Side-chain replacements in a minibinder against a Cloacibacterium IPExxxVDY family protein

The site on this IPExxxVDY family protein from Cloacibacterium mixes hydrophobic side chains with charged and polar ones, many of them on loops. A binder has to cover the greasy parts without stripping water from polar groups that it cannot pair.

Target sequence: MLKNKKIFLDLEDDEPMDIGLLRLAKKLPDHEIFFEINKINPFQFVRTDDLKIKQFCFTKFEGYHKETKNCYSIVSNKSAPLRKKTDNELFAQTEEIKFLMPKNKDVDYIIYAKDSFKDFSLILLPENIMFQIQDFSLQPNSELYKLINYYE

Starting binder, 82 residues: GERKLSEKEIKKIKGYLLMVAALLKKLSRETIKKKLVNLIEKYPGQNYEDFLDEVDPEEREILIELLKEAKEEYKKKKKKKQ

Predicted complex (target, then binder):
């Protein structure tokens, strides 16, 4: 009974995790957003392997400081759409979308730092494209918490 | 110092300070100092200048001075809360 929950509940680090929530003021494709971010930062966000949950893929960008190997990750909150078969209507296309934070669907990107200090103000943001990063306390029992701690 | 830092923690602090150094010309002096006070609060009792070995000399001199100021601000905050 207690053994099955011990992996996450008895960890010495079962505290909430600080992440950043990023909202766009202007709807742009990923490559334009990160081009603008990269213009003003001393490090470059580049696309890396997608974050995957089952069949759903979430685009991920990593800001990597070459000499220190410090890494900030910015991941889309919204998955790439999956095409569903339409049973009865040729003009109705159904796309299945998953959110990393389904209670916060207005969030465009989630920022986290597994191996760096969690000071998201070190990431300079173009004010005409996006709002300031909102600090958020991610609970240990959430799927996103588990994903960040086990696979990143 | 108070707590012995792990190799992972040392690497994180050095990386953090390298990033702060890269922002010295883009952030105000007071903003940088506040970040350094927060660093000291999280890892008290360290010789923080030892973490600047990879920072370029010009930026290192600036950060050493700011760390000195941040240590004094930390001491004042600690006395006020007693």
């Amino acid at each position: 009974m207690l053994k099955n929950k011990k992996i996450f509940l008895d960890l010495e680090d079962d505290e909430p995790m600080d992440i950043g929530l990023l909202r766009l003021a202007k709807k742009l494709p990923d490559h334009e957003i990160f081009f603008e971010i990269n213009k003003i930062n001393p490090f470059q966000f580049v696309r890396t392997d997608d974050l995957k949950i089952k069949q759903f893929c979430f685009t991920k960008f990593e800001g990597y400081h070459k000499e220190t190997k410090n890494c900030y990750s910015i991941v889309s909150n919204k998955s790439a759409p999956l095409r569903k078969k339409t049973d009865n209507e040729l003009f109705a296309q159904t796309e299945e979308i998953k959110f990393l934070m389904p209670k916060n669907k207005d969030v465009d990107y989630i920022i986290y730092a597994k191996d760096s200090f969690k000071d998201f103000s070190l990431i300079l943001l173009p004010e005409n494209i996006m709002f300031q990063i909102q600090d958020f306390s991610l609970q240990p029992n959430s799927e996103l918490y588990k994903l960040i701690n086990y696979y990143e | 110092g108070e707590r012995k830092l792990s190799e992972k923690e040392i690497k994180k602090i050095k990386g953090y300070l390298l990033m702060v150094a890269a922002l010295l010309k883009k952030l105000s002096r007071e903003t940088i100092k506040k970040k350094l006070v927060n660093l000291i609060e999280k890892y008290p009792g360290q010789n923080y200048e030892d973490f600047l070995d990879e920072v370029d000399p010009e930026e290192r001199e600036i950060l050493i001075e700011l760390l000195k100021e941040a240590k004094e601000e930390y001491k004042k905050k600690k006395k006020k809360k007693q």

All structures and binding effects described here are computed, and none is measured. Each mutant is made from the best design so far, called the reference, and compared with it.

1. L27Q puts an amide in place of a binder loop leucine, whose partners are unknown because the starting design has no reliable docked position. With this replacement, affinity will probably decrease. The mutant cannot be placed reliably either, so no contact explains the loss. The start remains the reference.

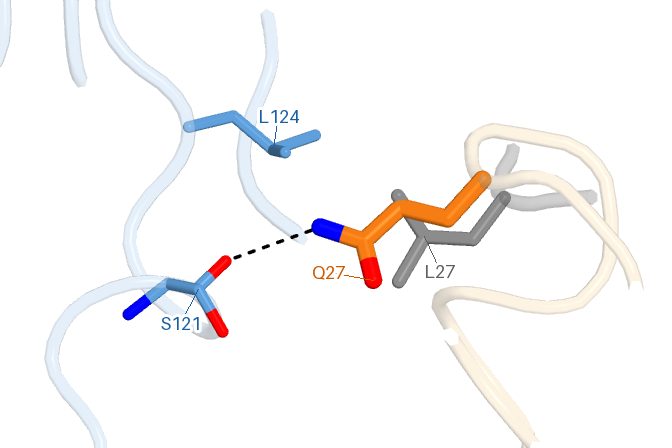
L27Q is shown with target S121 and L124, with the old side chain gray, the new one orange and target residues blue. Dashes in these pictures mark polar contacts in a single prediction; the text counts only contacts that most of the models share.

2. K25P/D50K changes a lysine in the binder's helix 1 and a loop aspartate, neither with known partners. When this pair goes into the binder, predicted affinity holds. The binding mode is still unresolved, so this says little about tolerance for proline or a reversed charge. Neither replacement is kept.

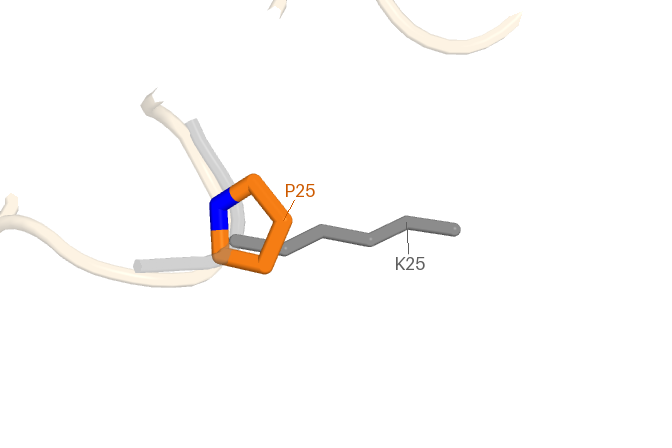
K25P is shown with no target residue near enough to draw.

3. K35N shortens and neutralizes a helix 2 lysine whose contacts are likewise undefined. Modeling suggests that it loosens binding relative to the reference. Lost charge or reach could matter, but there is no dependable structure to check this against, and the lysine stays.

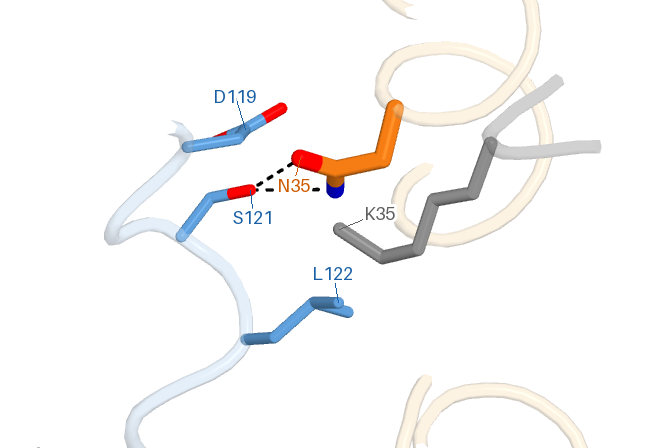
K35N is shown with target D119, S121 and L122.

4. K35R/L39I makes conservative changes at two helix 2 positions with no assigned partners. After these replacements, predicted affinity is about the same. Charge and hydrophobic character are preserved, the docking remains uncertain, and the pair is set aside.

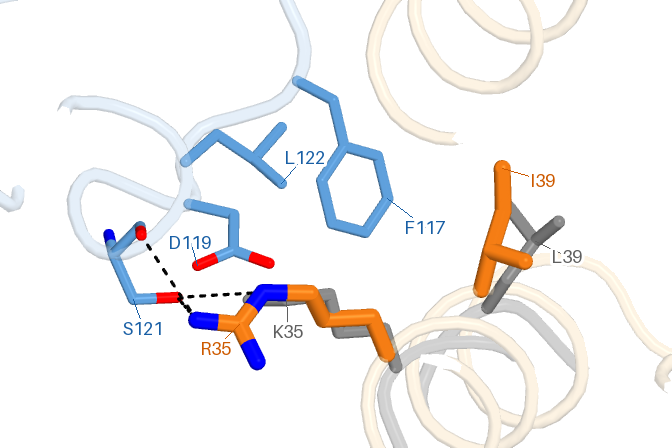
K35R/L39I is shown with target F117, D119, S121 and L122.

5. L39Y puts an aromatic ring at the same helix 2 leucine. With this change, affinity will probably decrease. Tyrosine may be too bulky or polar where the mutant containing isoleucine is tolerated, though no trustworthy complex supports that reading. Leucine stays.

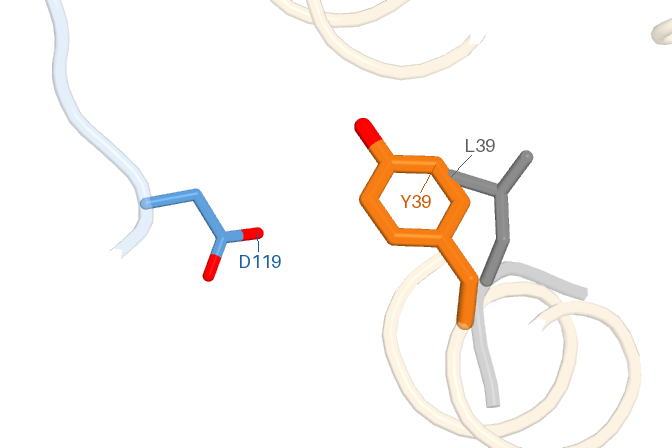
L39Y is shown with target D119, with the old binder laid onto the new pose.

6. N38R/K42A moves a positive charge one turn along helix 2, again at positions without established contacts. When both go in, predicted affinity rises, and the binder takes up a well-defined position. Its R38 lies against target D119, forms a salt bridge with it and hydrogen-bonds to target S121, while its A42 rests on target F117. Pairing an acid and clearing a lysine from beside an aromatic ring could both help, and their effects cannot be separated. This mutant becomes the reference.

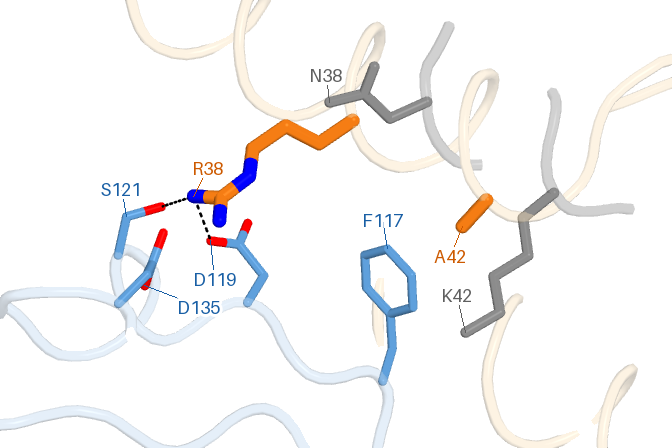
N38R/K42A is shown with target F117, D119, S121 and D135.

7. Y16H/R38F alters two partners of target D119. Binder Y16, in helix 1, hydrogen-bonds to it and lies against target F117 and L122, while binder R38 supplies a salt bridge and the bond to target S121. Modeling suggests much looser binding, and the complex is no longer well defined. Disturbing both partners of the carboxylate is a plausible cause, though neither replacement is isolated. Both are dropped.

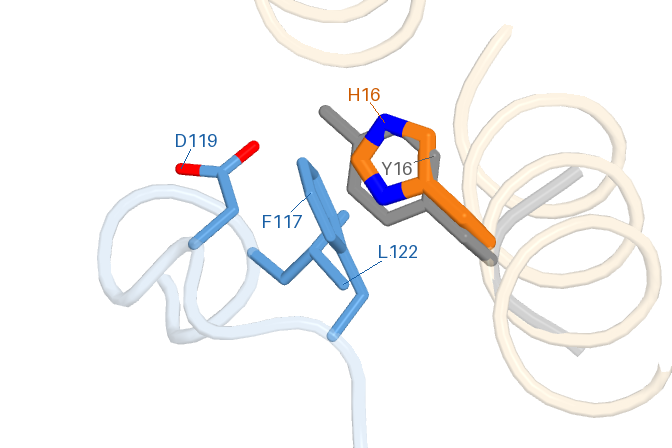
Y16H is shown with target F117, D119 and L122, with the mutant laid onto the earlier design's pose.

8. V20K replaces a helix 1 valine that only grazes target L122. After it, predicted affinity is far lower, and the binder cannot be docked with confidence. A long, charged side chain may fit poorly beside that leucine, however little the valine touches it. Valine stays.

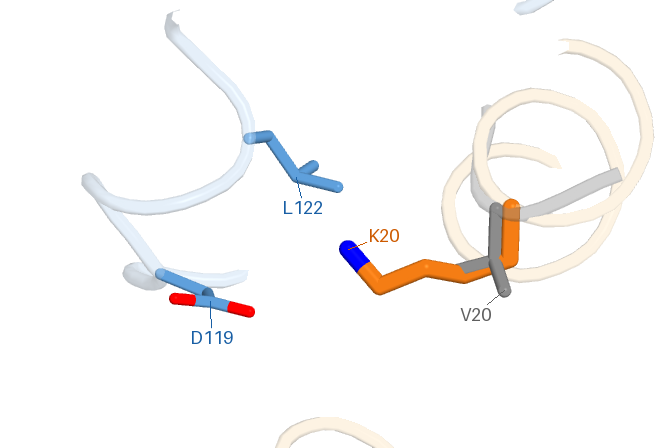
V20K is shown with target D119 and L122, with the mutant laid onto the earlier design's pose.

9. K12I replaces a helix 1 lysine that lies against target D115 and S116 without forming a salt bridge. With isoleucine there, affinity will probably increase. The new residue keeps both contacts and adds target F117, although the backbone of binder G15 loses its hydrogen bond to target N70. Extra nonpolar cover for the ring seems to outweigh that loss. K12I is carried forward.

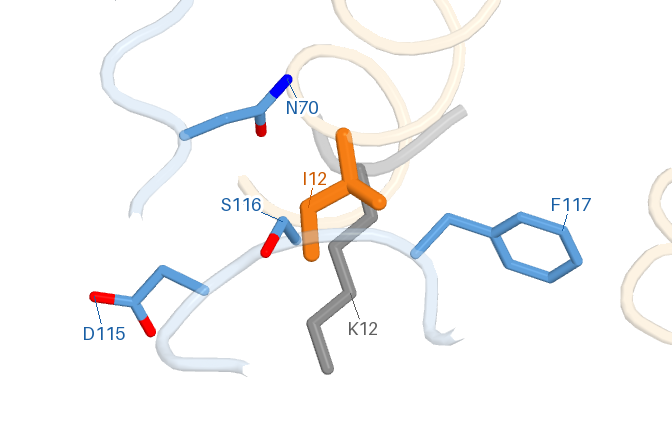
K12I is shown with target N70, D115, S116 and F117.

10. K8R changes a helix 1 lysine that touches target D115 and forms a salt bridge with it. When arginine goes in, predicted affinity holds. The bridge survives, suggesting that either cation serves, and the reference keeps lysine.

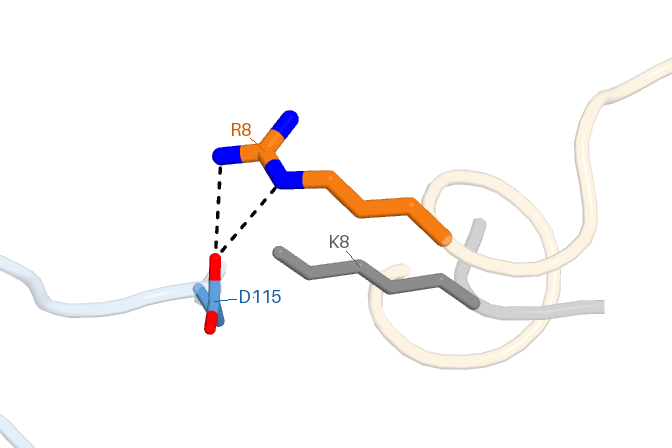
K8R is shown with target D115.

11. A22L enlarges a helix 1 alanine that just brushes target P42. The modeled complex suggests much tighter binding. Leucine makes only light contact with target H65 and T68. Elsewhere, binder G15 regains its backbone bond to target N70, and binder L23 eases away from target L124. The direct contacts hardly explain so large a gain, which may come from a reseating of the helix. This mutant is the new reference.

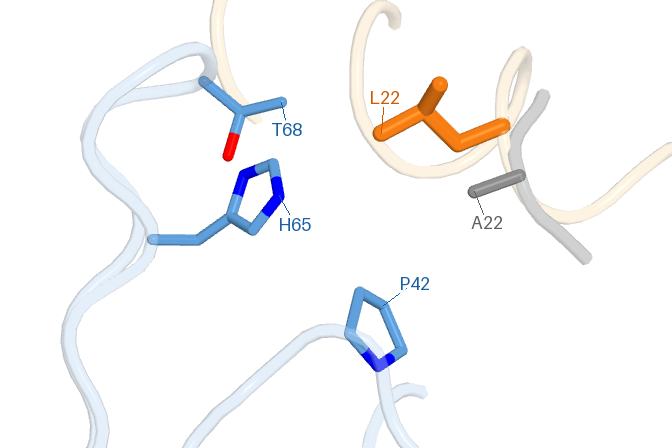
A22L is shown with target P42, H65 and T68.

12. K8R recurs on the updated reference, where the lysine still pairs with target D115. After the replacement, computed affinity is about the same. Arginine retains the salt bridge and adds a hydrogen bond to the backbone of target K114, which perhaps only replaces a bond to water. It is not adopted.

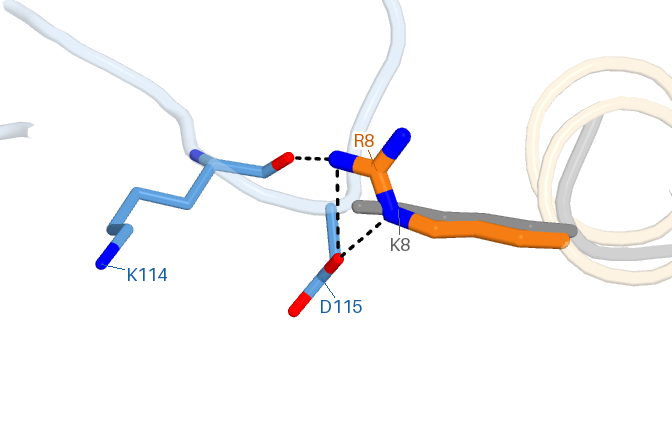
K8R is shown with target K114 and D115.

13. Y16F removes the hydroxyl from the tyrosine that contacts target F117, D119 and L122 and hydrogen-bonds to the aspartate. Affinity will probably fall sharply with this change. The ring still meets target F117 and L122, but target D119 loses both this residue and its salt bridge with binder K35. The hydroxyl appears to organize a polar network around the acid, and tyrosine stays.

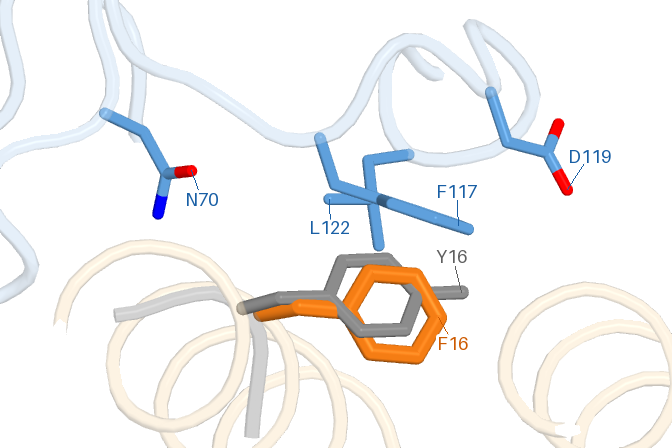
Y16F is shown with target N70, F117, D119 and L122.

14. L18M changes a helix 1 leucine resting on target T68. When methionine takes its place, predicted affinity holds. It makes the same contact, so a flexible nonpolar chain of similar size seems sufficient. The reference is unchanged.

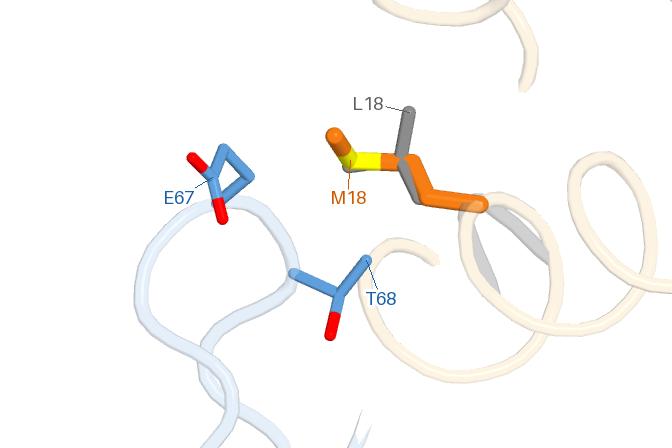
L18M is shown with target E67 and T68.

15. L18V/K26P replaces that leucine along with a helix 1 lysine that hydrogen-bonds to the backbone of target I40. The modeled complex suggests far weaker binding. Valine still reaches target T68, but proline has no stable partner. Binder M19 loses target P42 and T68, and binder R38 sits less closely on target D119. New contacts from binder L22, L23 and R38 to target P42, L124 and S121, respectively, evidently do not compensate. Both new residues, especially proline, suit helices poorly and may distort this one. Neither is kept.

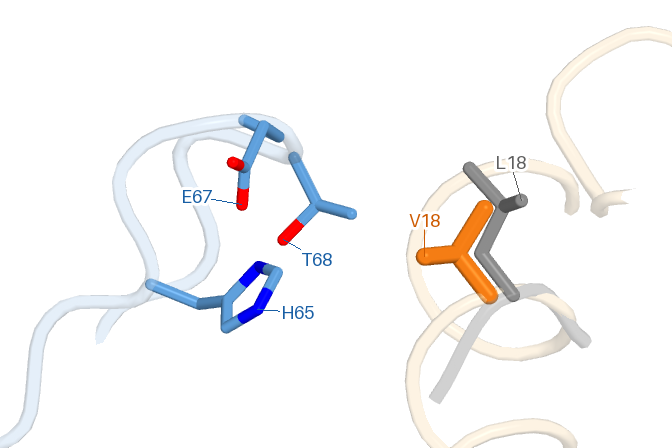
L18V is shown with target H65, E67 and T68.

16. K34N replaces a helix 2 lysine with no persistent target contact. Afterward, predicted affinity is about the same. Asparagine also stays clear of the target, which probably explains the result, although binder R38 gains a hydrogen bond to the backbone of target K118. The reference stands.

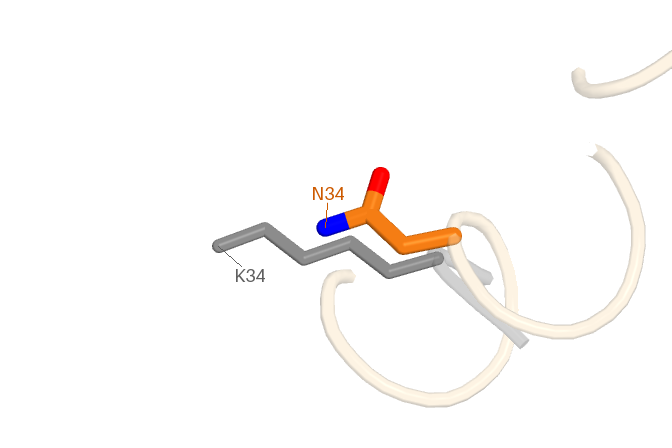
K34N is shown with no target residue near enough to draw.

17. Y16N/L18N puts small amides in place of the tyrosine spanning target F117, D119 and L122 and the leucine on target T68. With both, affinity will probably decrease greatly. Binder N16 retains only target F117, while binder N18 still touches target T68. Binder K35 trades its salt bridge to target D119 for contact with target L122, and binder K8 and M19 lose packing on target D115 and P42, respectively. The damage around the aspartate resembles that from Y16F, though L18N may contribute. The pair is discarded.

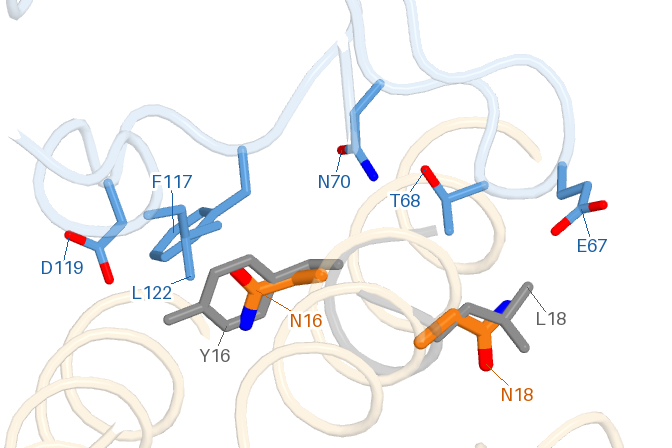
Y16N/L18N is shown with target E67, T68, N70, F117, D119 and L122.

18. G15K/L23R adds two long cations to helix 1, where the glycine backbone bonds to target N70 and the leucine skims target L122 and L124. When they go in, predicted affinity falls steeply. Lysine keeps the backbone bond, touches target T68 and K69, and bonds to the backbones of target K69 and D115. Arginine meets target P42 and L124 and bonds to the backbone of target L122. However, binder K26 and K35 lose their bonds to the backbones of target I40 and S121. Crowding and partial burial of charge may cost more than the new contacts return, and neither replacement is retained.

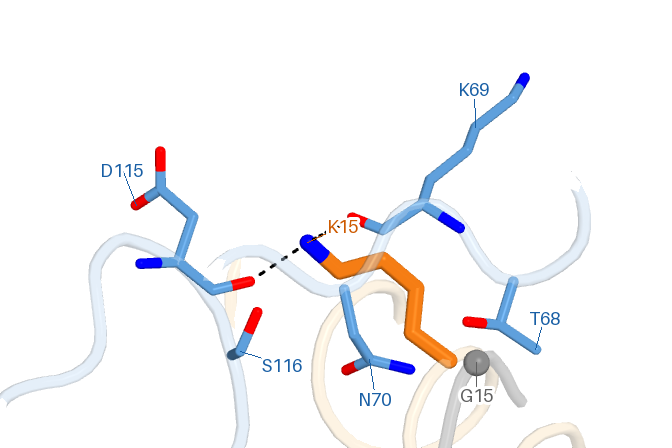
G15K is shown with target T68, K69, N70, D115 and S116.

19. K35R, now alone, changes the lysine that forms a salt bridge with target D119 and hydrogen-bonds to both the backbone and side chain of target S121. The modeled complex suggests much looser binding. Arginine touches and bonds to that serine but loses the bridge and backbone bond, while binder R38 gains a bond to target S121 and loses packing on target D119. Lysine's compact tip probably fits this network better. The neutral result in mutant 4 comes with L39I and without a defined interface to disrupt. Lysine stays.

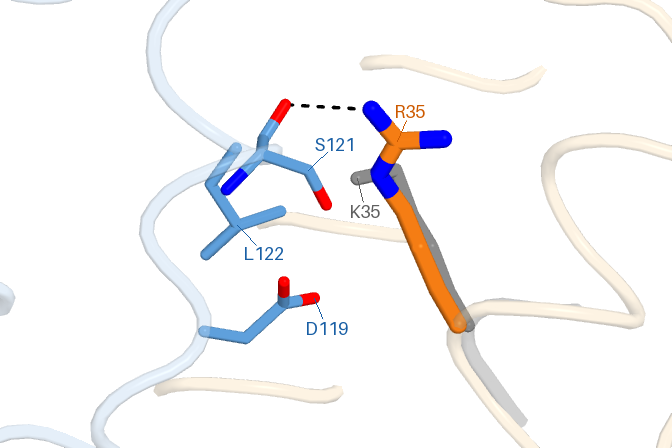
K35R is shown with target D119, S121 and L122.

The best design is mutant 11, which carries K12I/A22L/N38R/K42A. It has a confidently modeled interface and is predicted to bind far better than the start.

Final sequence: GERKLSEKEIKIIKGYLLMVALLLKKLSRETIKKKLVRLIEAYPGQNYEDFLDEVDPEEREILIELLKEAKEEYKKKKKKKQ

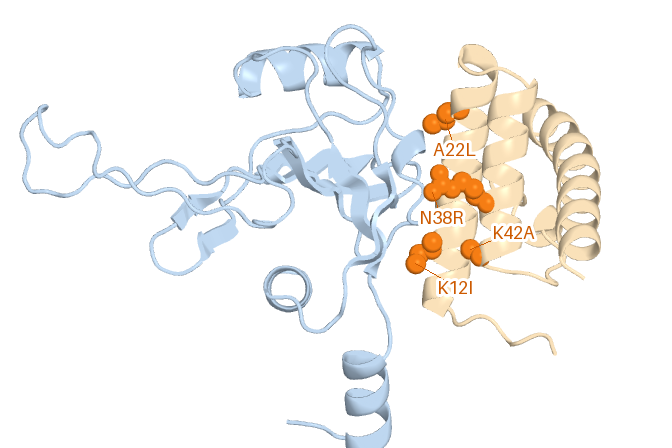
The final complex is shown with the target pale blue, the binder pale orange and the side chains that differ from the start as orange spheres.

The predictions favor a binder that surrounds target D119 with precisely matched partners: tyrosine at 16, lysine at 35 and arginine at 38, the last also pairing with target D135. Beside this network, they favor nonpolar cover for target F117 from binder I12, L39 and A42 and the rings of Y16 and Y43. The gain from binder R38 and A42 is established only for the pair.

Along helix 1, the models favor leucine at 22, leucine or methionine at 18, and either lysine or arginine at 8 facing target D115. Binder M19, never varied, spreads across target P42, F43, H65, T68, N70 and L122, while binder K26 and L27 engage target I40 and L124. The predictions argue against removing the hydroxyl at binder position 16, swapping lysine for arginine at 35 or putting lysine at 20. On the weaker evidence of paired replacements, they also favor keeping 15 small, 23 uncharged and 26 free of proline.